# Fitting a helical minibinder to the strands of a clan AA aspartic protease

An exposed stretch of β-strands poses an awkward chemical problem: its hydrophobic side chains lie among charged groups and backbone atoms that are comfortable in water. A binder has to cover the greasy parts without leaving the polar ones short of partners. Here that surface belongs to a clan AA aspartic protease from Clostridia, and the binder has 94 residues.

Target sequence: MHSYEYPYIDLSISVGKYKENVHAYIDTGFEGYIVLPENYVEKIGSPAFISNWEVADGALVAAAEYIGTIVIPDIGFTLMARITCLGNEILIGRAVIDHLRLIFDRGRQVIIYND

Starting binder: SSALSKAEKELAKEVKELRLLALEVMAGNNEVVTFLKDLGKSGATFREKFWMLKAFVKRYKEESDDEEGKAKLEKKKNEAMEALEKYEAAKAAQ

The predicted pose of the binder on its target:
């Protein structure tokens, strides 16, 4: 599988009946699963719980949390995941990508293997 | 050890037991087993691990026909919830 935009990955998320394809930034500095923009709460519905995240300056920010599923169909990959709605970016972290073999190819593409 | 330390140890015990029961109930479901194992290894607090496990139990109750598994998970989740409530009370009294 090859990304069309570096260093992003296209994947599907689901929470219950809610499903969406997303274009996620690969963030090796993020130890979690996936972060979605705050406005996804309106799309997904009531969260399973609220957590506090420490941001720059030590401040705490409340974030909606869900249990859901991540799917990358092109490589037959499926993973149950914690989904966090926080900020304004779509980020995928090490809890997902550490299950995959990634090649960051000269700033042009990411090549992704489920092997 | 203090009353808070005792409550914290009991919370840790109950959350670990709930996770292990979930692993037993979900034996053979690799996606969920992977998630539960990763949750155990994670640096998340026992409070956060409990909230994720509570969400798992809710999903299991909504999606599964395993009435025995649902009942076992619900009972263990309630025991872990009680341990969390006792921990929170002890922490507030400190």
């Amino acid at each position: 599988m090859h990304s069309y935009e570096y260093p992003y990955i296209d994947l599907s998320i689901s929470v219950g009946k809610y499903k969406e394809n997303v274009h996620a930034y690969i963030d090796t500095g993020f130890e979690g699963y996936i972060v979605l923009p705050e406005n996804y709460v309106e799309k997904i519905g009531s969260p399973a719980f609220i957590s506090n995240w420490e941001v720059a300056d030590g401040a705490l920010v409340a974030a909606a949390e869900y249990i859901g599923t991540i799917v990358i169909p092109d490589i037959g990959f499926t993973l149950m995941a914690r989904i966090t709605c926080l900020g304004n970016e779509i980020l995928i972290g090490r809890a997902v990508i550490d299950h995959l073999r990634l090649i960051f190819d000269r700033g042009r593409q990411v090549i992704i293997y489920n092997d | 050890s203090s009353a808070l330390s005792k409550a914290e140890k009991e919370l840790a015990k109950e959350v670990k037991e709930l996770r292990l029961l979930a692993l037993e109930v979900m034996a053979g479901n690799n996606e969920v087993v992977t998630f539960l194992k990763d949750l155990g290894k994670s640096g998340a607090t026992f409070r956060e691990k409990f909230w994720m496990l509570k969400a798992f139990v809710k999903r299991y109750k909504e999606e599964s026909d395993d009435e025995e598994g649902k009942a076992k998970l619900e009972k263990k989740k309630n025991e872990a919830m009680e341990a969390l409530e006792k921990y929170e009370a002890a922490k507030a009294a400190q």

Every structure and every verdict on binding here is computed rather than measured.

The starting binder presents two helices. From helix 2, Phe35 lies against the target's Tyr33, Ile67, Met80 and Ala81, and Asp38 hydrogen-bonds to its His99. From helix 3, Trp51 and Met52 cover the target's Phe49, and Glu48 pairs with its Arg82. All mutations are in the binder, each made on the best design so far.

## 1. F35I and F56Y

Here F35I and F56Y are examined together, and predicted binding is greatly diminished. The variant cannot be placed reliably on the target. Isoleucine probably fails to cover the hydrophobic patch spanned by the Phe35 ring. Phe56, on helix 3, only grazes target Ile67, but the added hydroxyl could also be unwelcome, so neither mutation takes the blame alone.

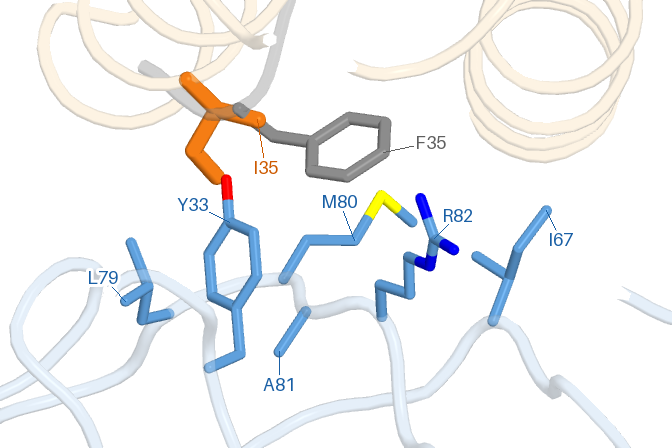
F35I, with the old side chain gray, the new one orange, and target residues including Tyr33, Ile67 and Met80 blue. Each close-up shows one of several predicted models, with close polar atoms joined by dashes; a bond that most other predictions lack is treated as absent in the text.

## 2. D38L

With D38L, interaction with the target is predicted to be strongly disfavoured. Asp38 hydrogen-bonds to target His99, whereas the leucine variant has no dependable binding mode. Leucine has a similar branched shape but no acceptor, which suggests that the polar contact matters.

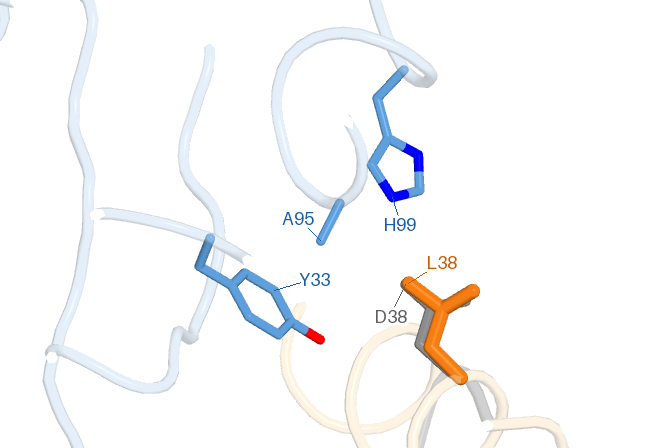
D38L overlaid on the earlier pose, near target Tyr33, Ala95 and His99.

## 3. M52A and R59N

With M52A and R59N, the modelled association seems to deteriorate sharply. Beforehand, Met52 reaches target Phe49, Ile67 and Arg82, and Arg59 rests on target Met80; afterwards the binder's placement is uncertain. Alanine plausibly leaves a hollow in the middle of the interface, although its effect cannot be separated from the asparagine's.

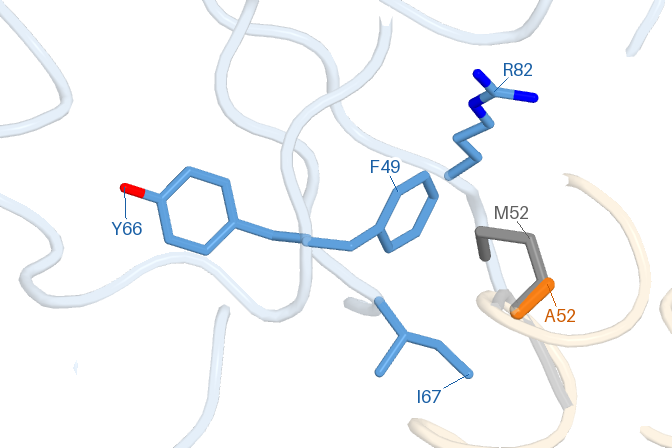
M52A overlaid on the earlier pose, near target Phe49, Ile67 and Arg82.

## 4. R59T

The R59T variant's predicted grip is about as tight as before. Thr59 loses touch with target Met80, and binder Val32, Thr34 and Ala55 also give up contacts. That so little changes suggests Arg59 contributes little, and the starting design remains the best so far.

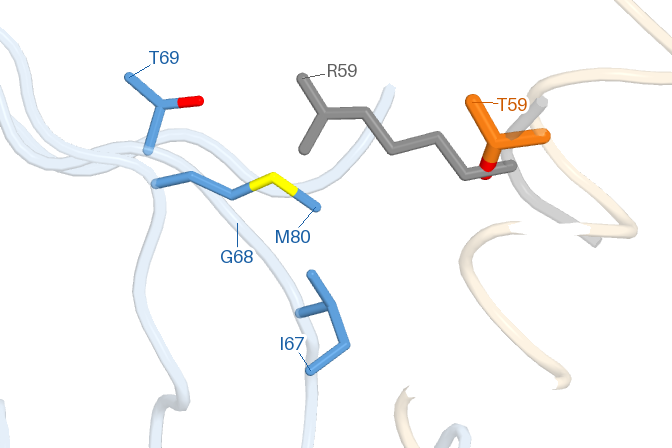
R59T beside target Ile67, Thr69 and Met80.

## 5. W51H

Here W51H is examined, and it enhances predicted binding. Histidine sits against target Phe49 just as tryptophan does, while binder Thr34 comes away from target Leu79. A smaller, more polar ring may fit more comfortably, but the contacts do not explain the gain. His51 is carried forward.

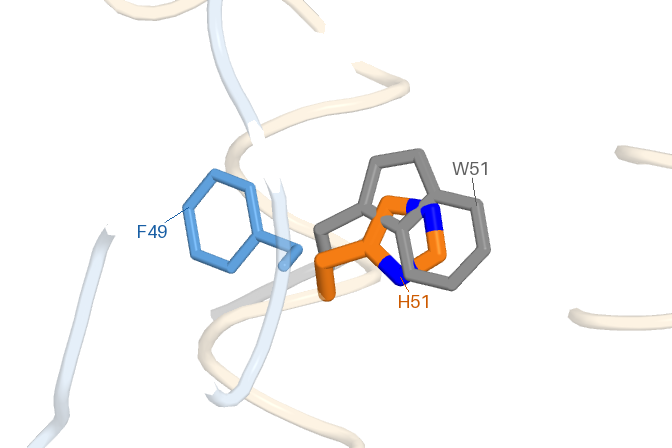
W51H beside target Phe49.

## 6. E31Q and H51W

Under E31Q and H51W, the interaction is expected to be heavily disfavoured. In the best design so far, Glu31 on helix 2 lies along target Thr78 and Leu79 and hydrogen-bonds to the Met80 backbone. Gln31 keeps only Thr78, perhaps because an amide is a weaker acceptor than a carboxylate. Trp51 still meets target Phe49, but restoring it undoes a favourable mutation, so the loss cannot be assigned to glutamine alone.

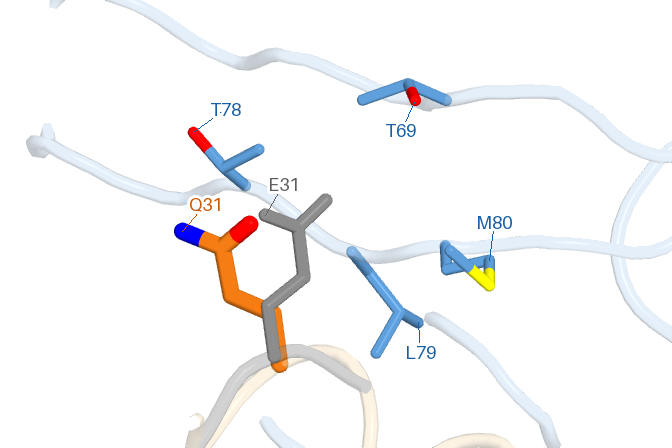
E31Q beside target Thr78, Leu79 and Met80.

## 7. E48Y

With E48Y, the computed association seems to worsen greatly. Glu48 leans on target Phe49 and forms a salt bridge with Arg82; with tyrosine, no convincing complex emerges. The likely costs are the missing negative charge and a bulky ring to accommodate.

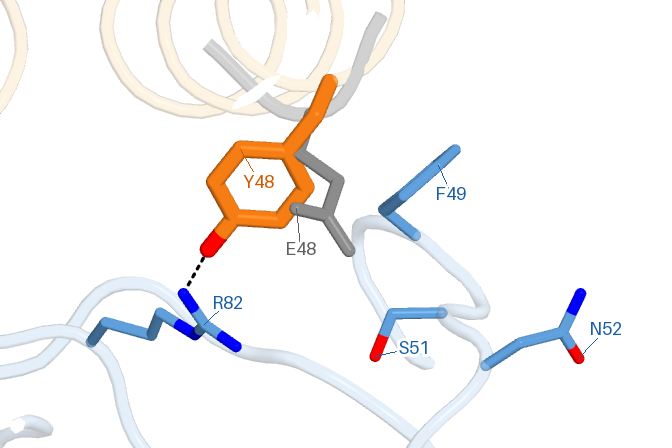
E48Y beside target Phe49, Asn52 and Arg82.

## 8. F35L

The F35L variant's modelled grip is far looser than before. Phe35 nestles against target Ile67, Met80 and Ala81, and with leucine the binder has no well-defined position. As a single mutation, this suggests that hydrophobicity is insufficient and that the patch needs a broad, flat ring. The earlier isoleucine variant is consistent with that reading.

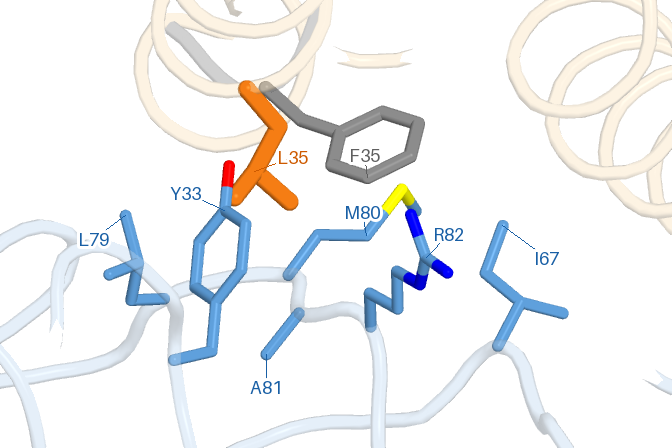
F35L overlaid on the earlier pose, near target Ile67, Met80 and Ala81.

## 9. E48K

Here the mutation is E48K, and computed binding is severely diminished. There is no trustworthy arrangement from which to read new contacts. Lysine replaces the partner of target Arg82 with another positive charge, presumably turning attraction into repulsion.

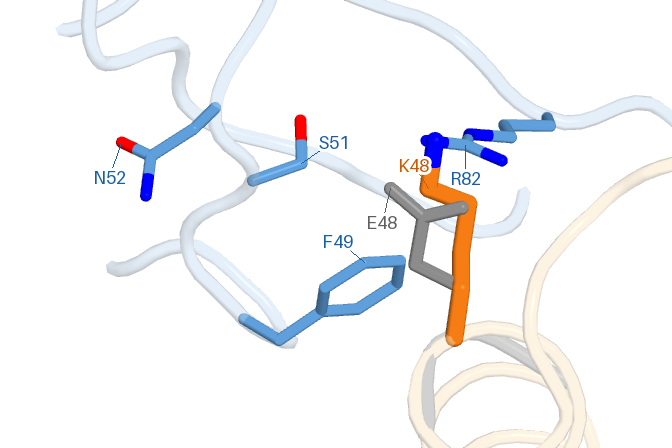
E48K overlaid on the earlier pose, near target Phe49 and Arg82.

## 10. R59I

With R59I, interaction with the target is predicted to be favoured. In the best design so far, Arg59 merely brushes target Gly68, Thr69 and Met80, whereas Ile59 settles against target Ile67. Threonine, also β-branched, makes no lasting contact in its variant, so isoleucine's extra reach and nonpolar character probably count. Ile59 is kept alongside His51.

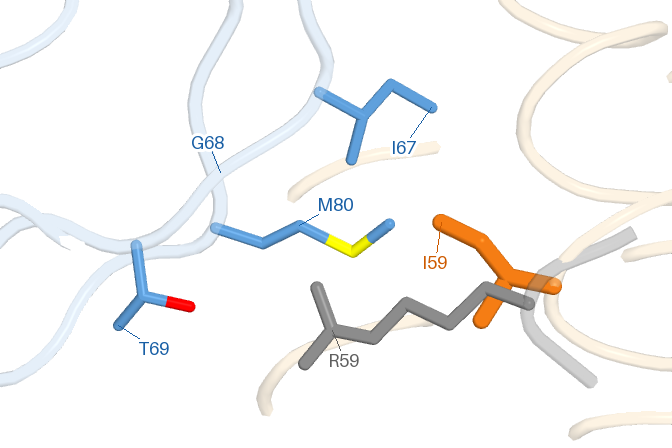
R59I beside target Ile67, Gly68, Thr69 and Met80.

## 11. F50A

The F50A variant's predicted grip is tighter than before. Neither side chain at this helix 3 position engages the target consistently, but nearby Glu48 regains contact with target Phe49. The benefit is presumably indirect, perhaps through a small adjustment of the helix. Ala50 is carried forward.

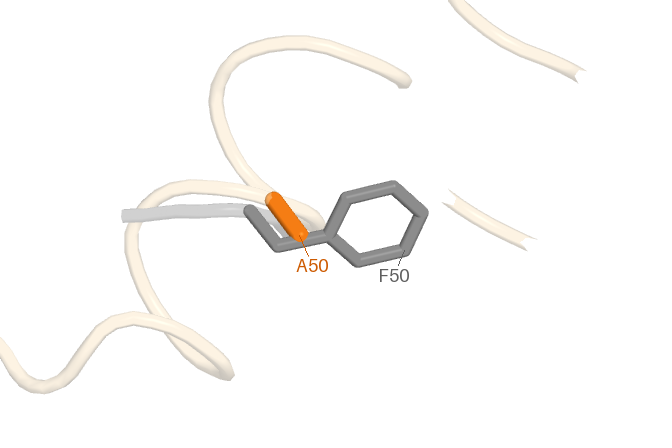
F50A, with no target residue close enough to draw.

## 12. F46L and F56V

Here F46L and F56V are examined together, and modelled binding is enhanced. Both lie on helix 3: position 46 stays clear of the target, while position 56 goes from skimming target Ile67 and Met80 to skimming Met80 alone. On helix 2, Val32 now meets target Met80 and Phe35 reaches target Tyr33. Less bulk may let the helices seat better, though either mutation could be responsible. Both are retained.

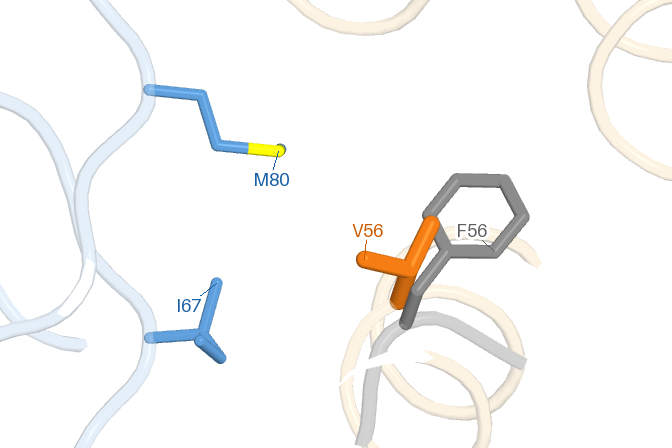
F56V beside target Ile67 and Met80.

## 13. R47F

Under R47F, the interaction is expected to be essentially unaffected. Arg47, on helix 3, donates a hydrogen bond to the backbone of target Ile50, while Phe47 makes only glancing contact with target Phe49 and Ile50. That bond appears dispensable, possibly because water can replace it. The mutation is not kept.

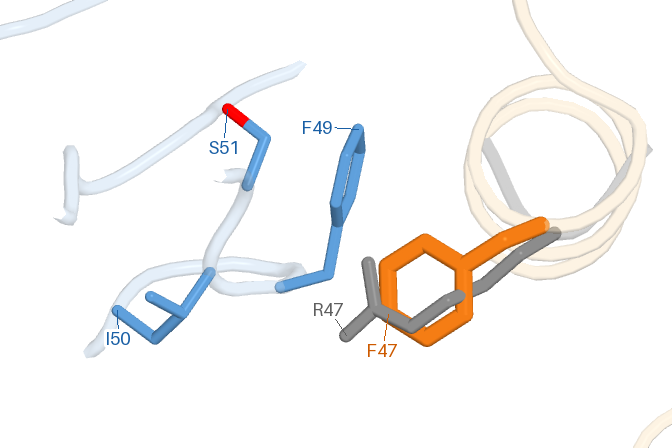
R47F beside target Phe49, Ile50 and Ser51.

## 14. H51D and I59M

With H51D and I59M, the predicted association seems to deteriorate. Asp51 still touches target Phe49, and Met59 reaches target Met80 as well as Ile67. Elsewhere, however, binder Phe35 loses target Ile67, Arg47 loses its backbone hydrogen bond, and Glu48 leaves target Phe49. A carboxylate against an aromatic ring or a longer chain at position 59 could each unsettle the interface.

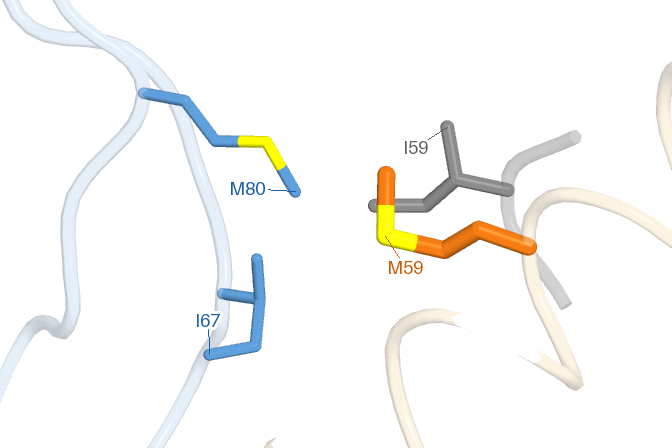
I59M beside target Ile67 and Met80.

## 15. E48R

The E48R variant's computed grip is much looser than before. Arg48 finds target Trp53 and hydrogen-bonds to the backbone of target Asn52, but the salt bridge is gone and its positive charge sits near Arg82. The new contacts apparently cannot pay for that, in agreement with the lysine variant.

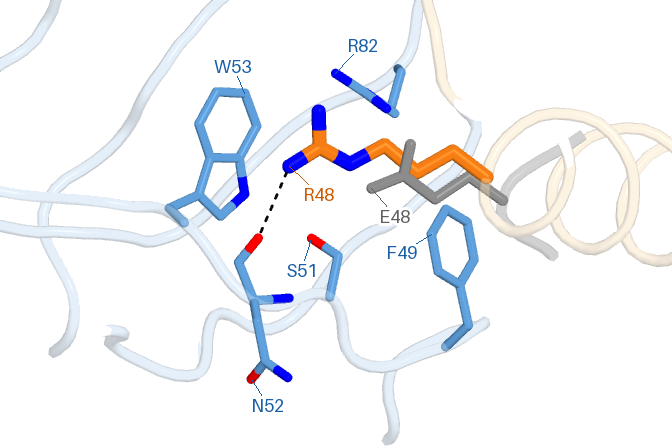
E48R beside target Asn52, Trp53 and Arg82.

## 16. R47E and E48D

Here R47E and E48D are examined, and predicted binding is about unchanged. Glu47 gives up the hydrogen bond to target Ile50, while Asp48 keeps both the contact with target Phe49 and the salt bridge to Arg82. Unless the two mutations offset each other, charge seems to matter more than length at position 48. Neither is carried forward.

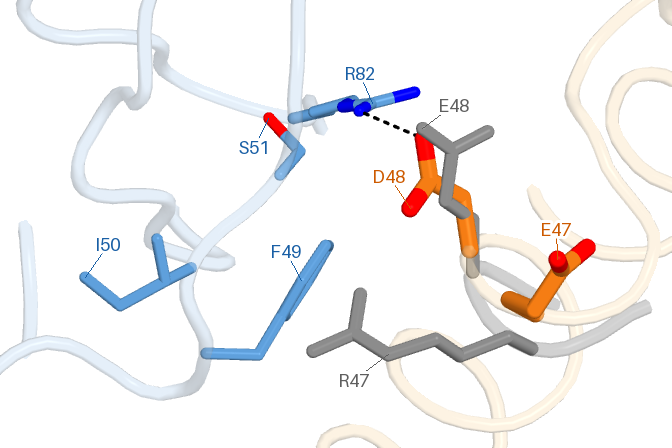
R47E and E48D beside target Phe49, Ile50 and Arg82.

## The best design and what the target wants

The best design overall combines F46L, F50A, W51H, F56V and R59I. It is predicted to bind far better than the start, with a confidently modelled interface.

Final binder: SSALSKAEKELAKEVKELRLLALEVMAGNNEVVTFLKDLGKSGATLREKAHMLKAVVKIYKEESDDEEGKAKLEKKKNEAMEALEKYEAAKAAQ

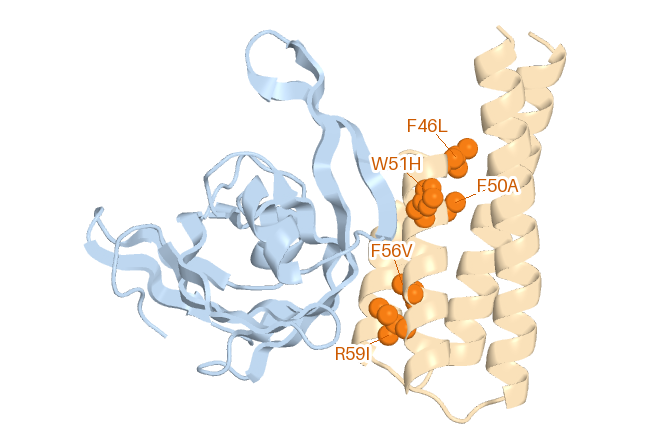
The final complex, with the target pale blue, the binder pale orange, and side chains that differ from the start as orange spheres.

The predictions favour a hydrophobic centre flanked by acidic side chains. The clearest preferences are an aromatic ring at binder position 35 over target Ile67, Met80 and Ala81, a carboxylate at 48 for target Arg82, and a hydrogen-bonding aspartate at 38 for target His99. Met52 and Glu31 also look worth keeping, although each is changed only in a double mutant.

Around these, the models prefer histidine to tryptophan at 51, against target Phe49, and isoleucine to arginine at 59, against target Ile67. They also favour less bulk at 50 and across the pair 46 and 56, while position 47 appears tolerant. The changes to avoid are an aliphatic replacement for Phe35, a nonpolar one for Asp38, and a positive charge or neutral aromatic ring opposite target Arg82.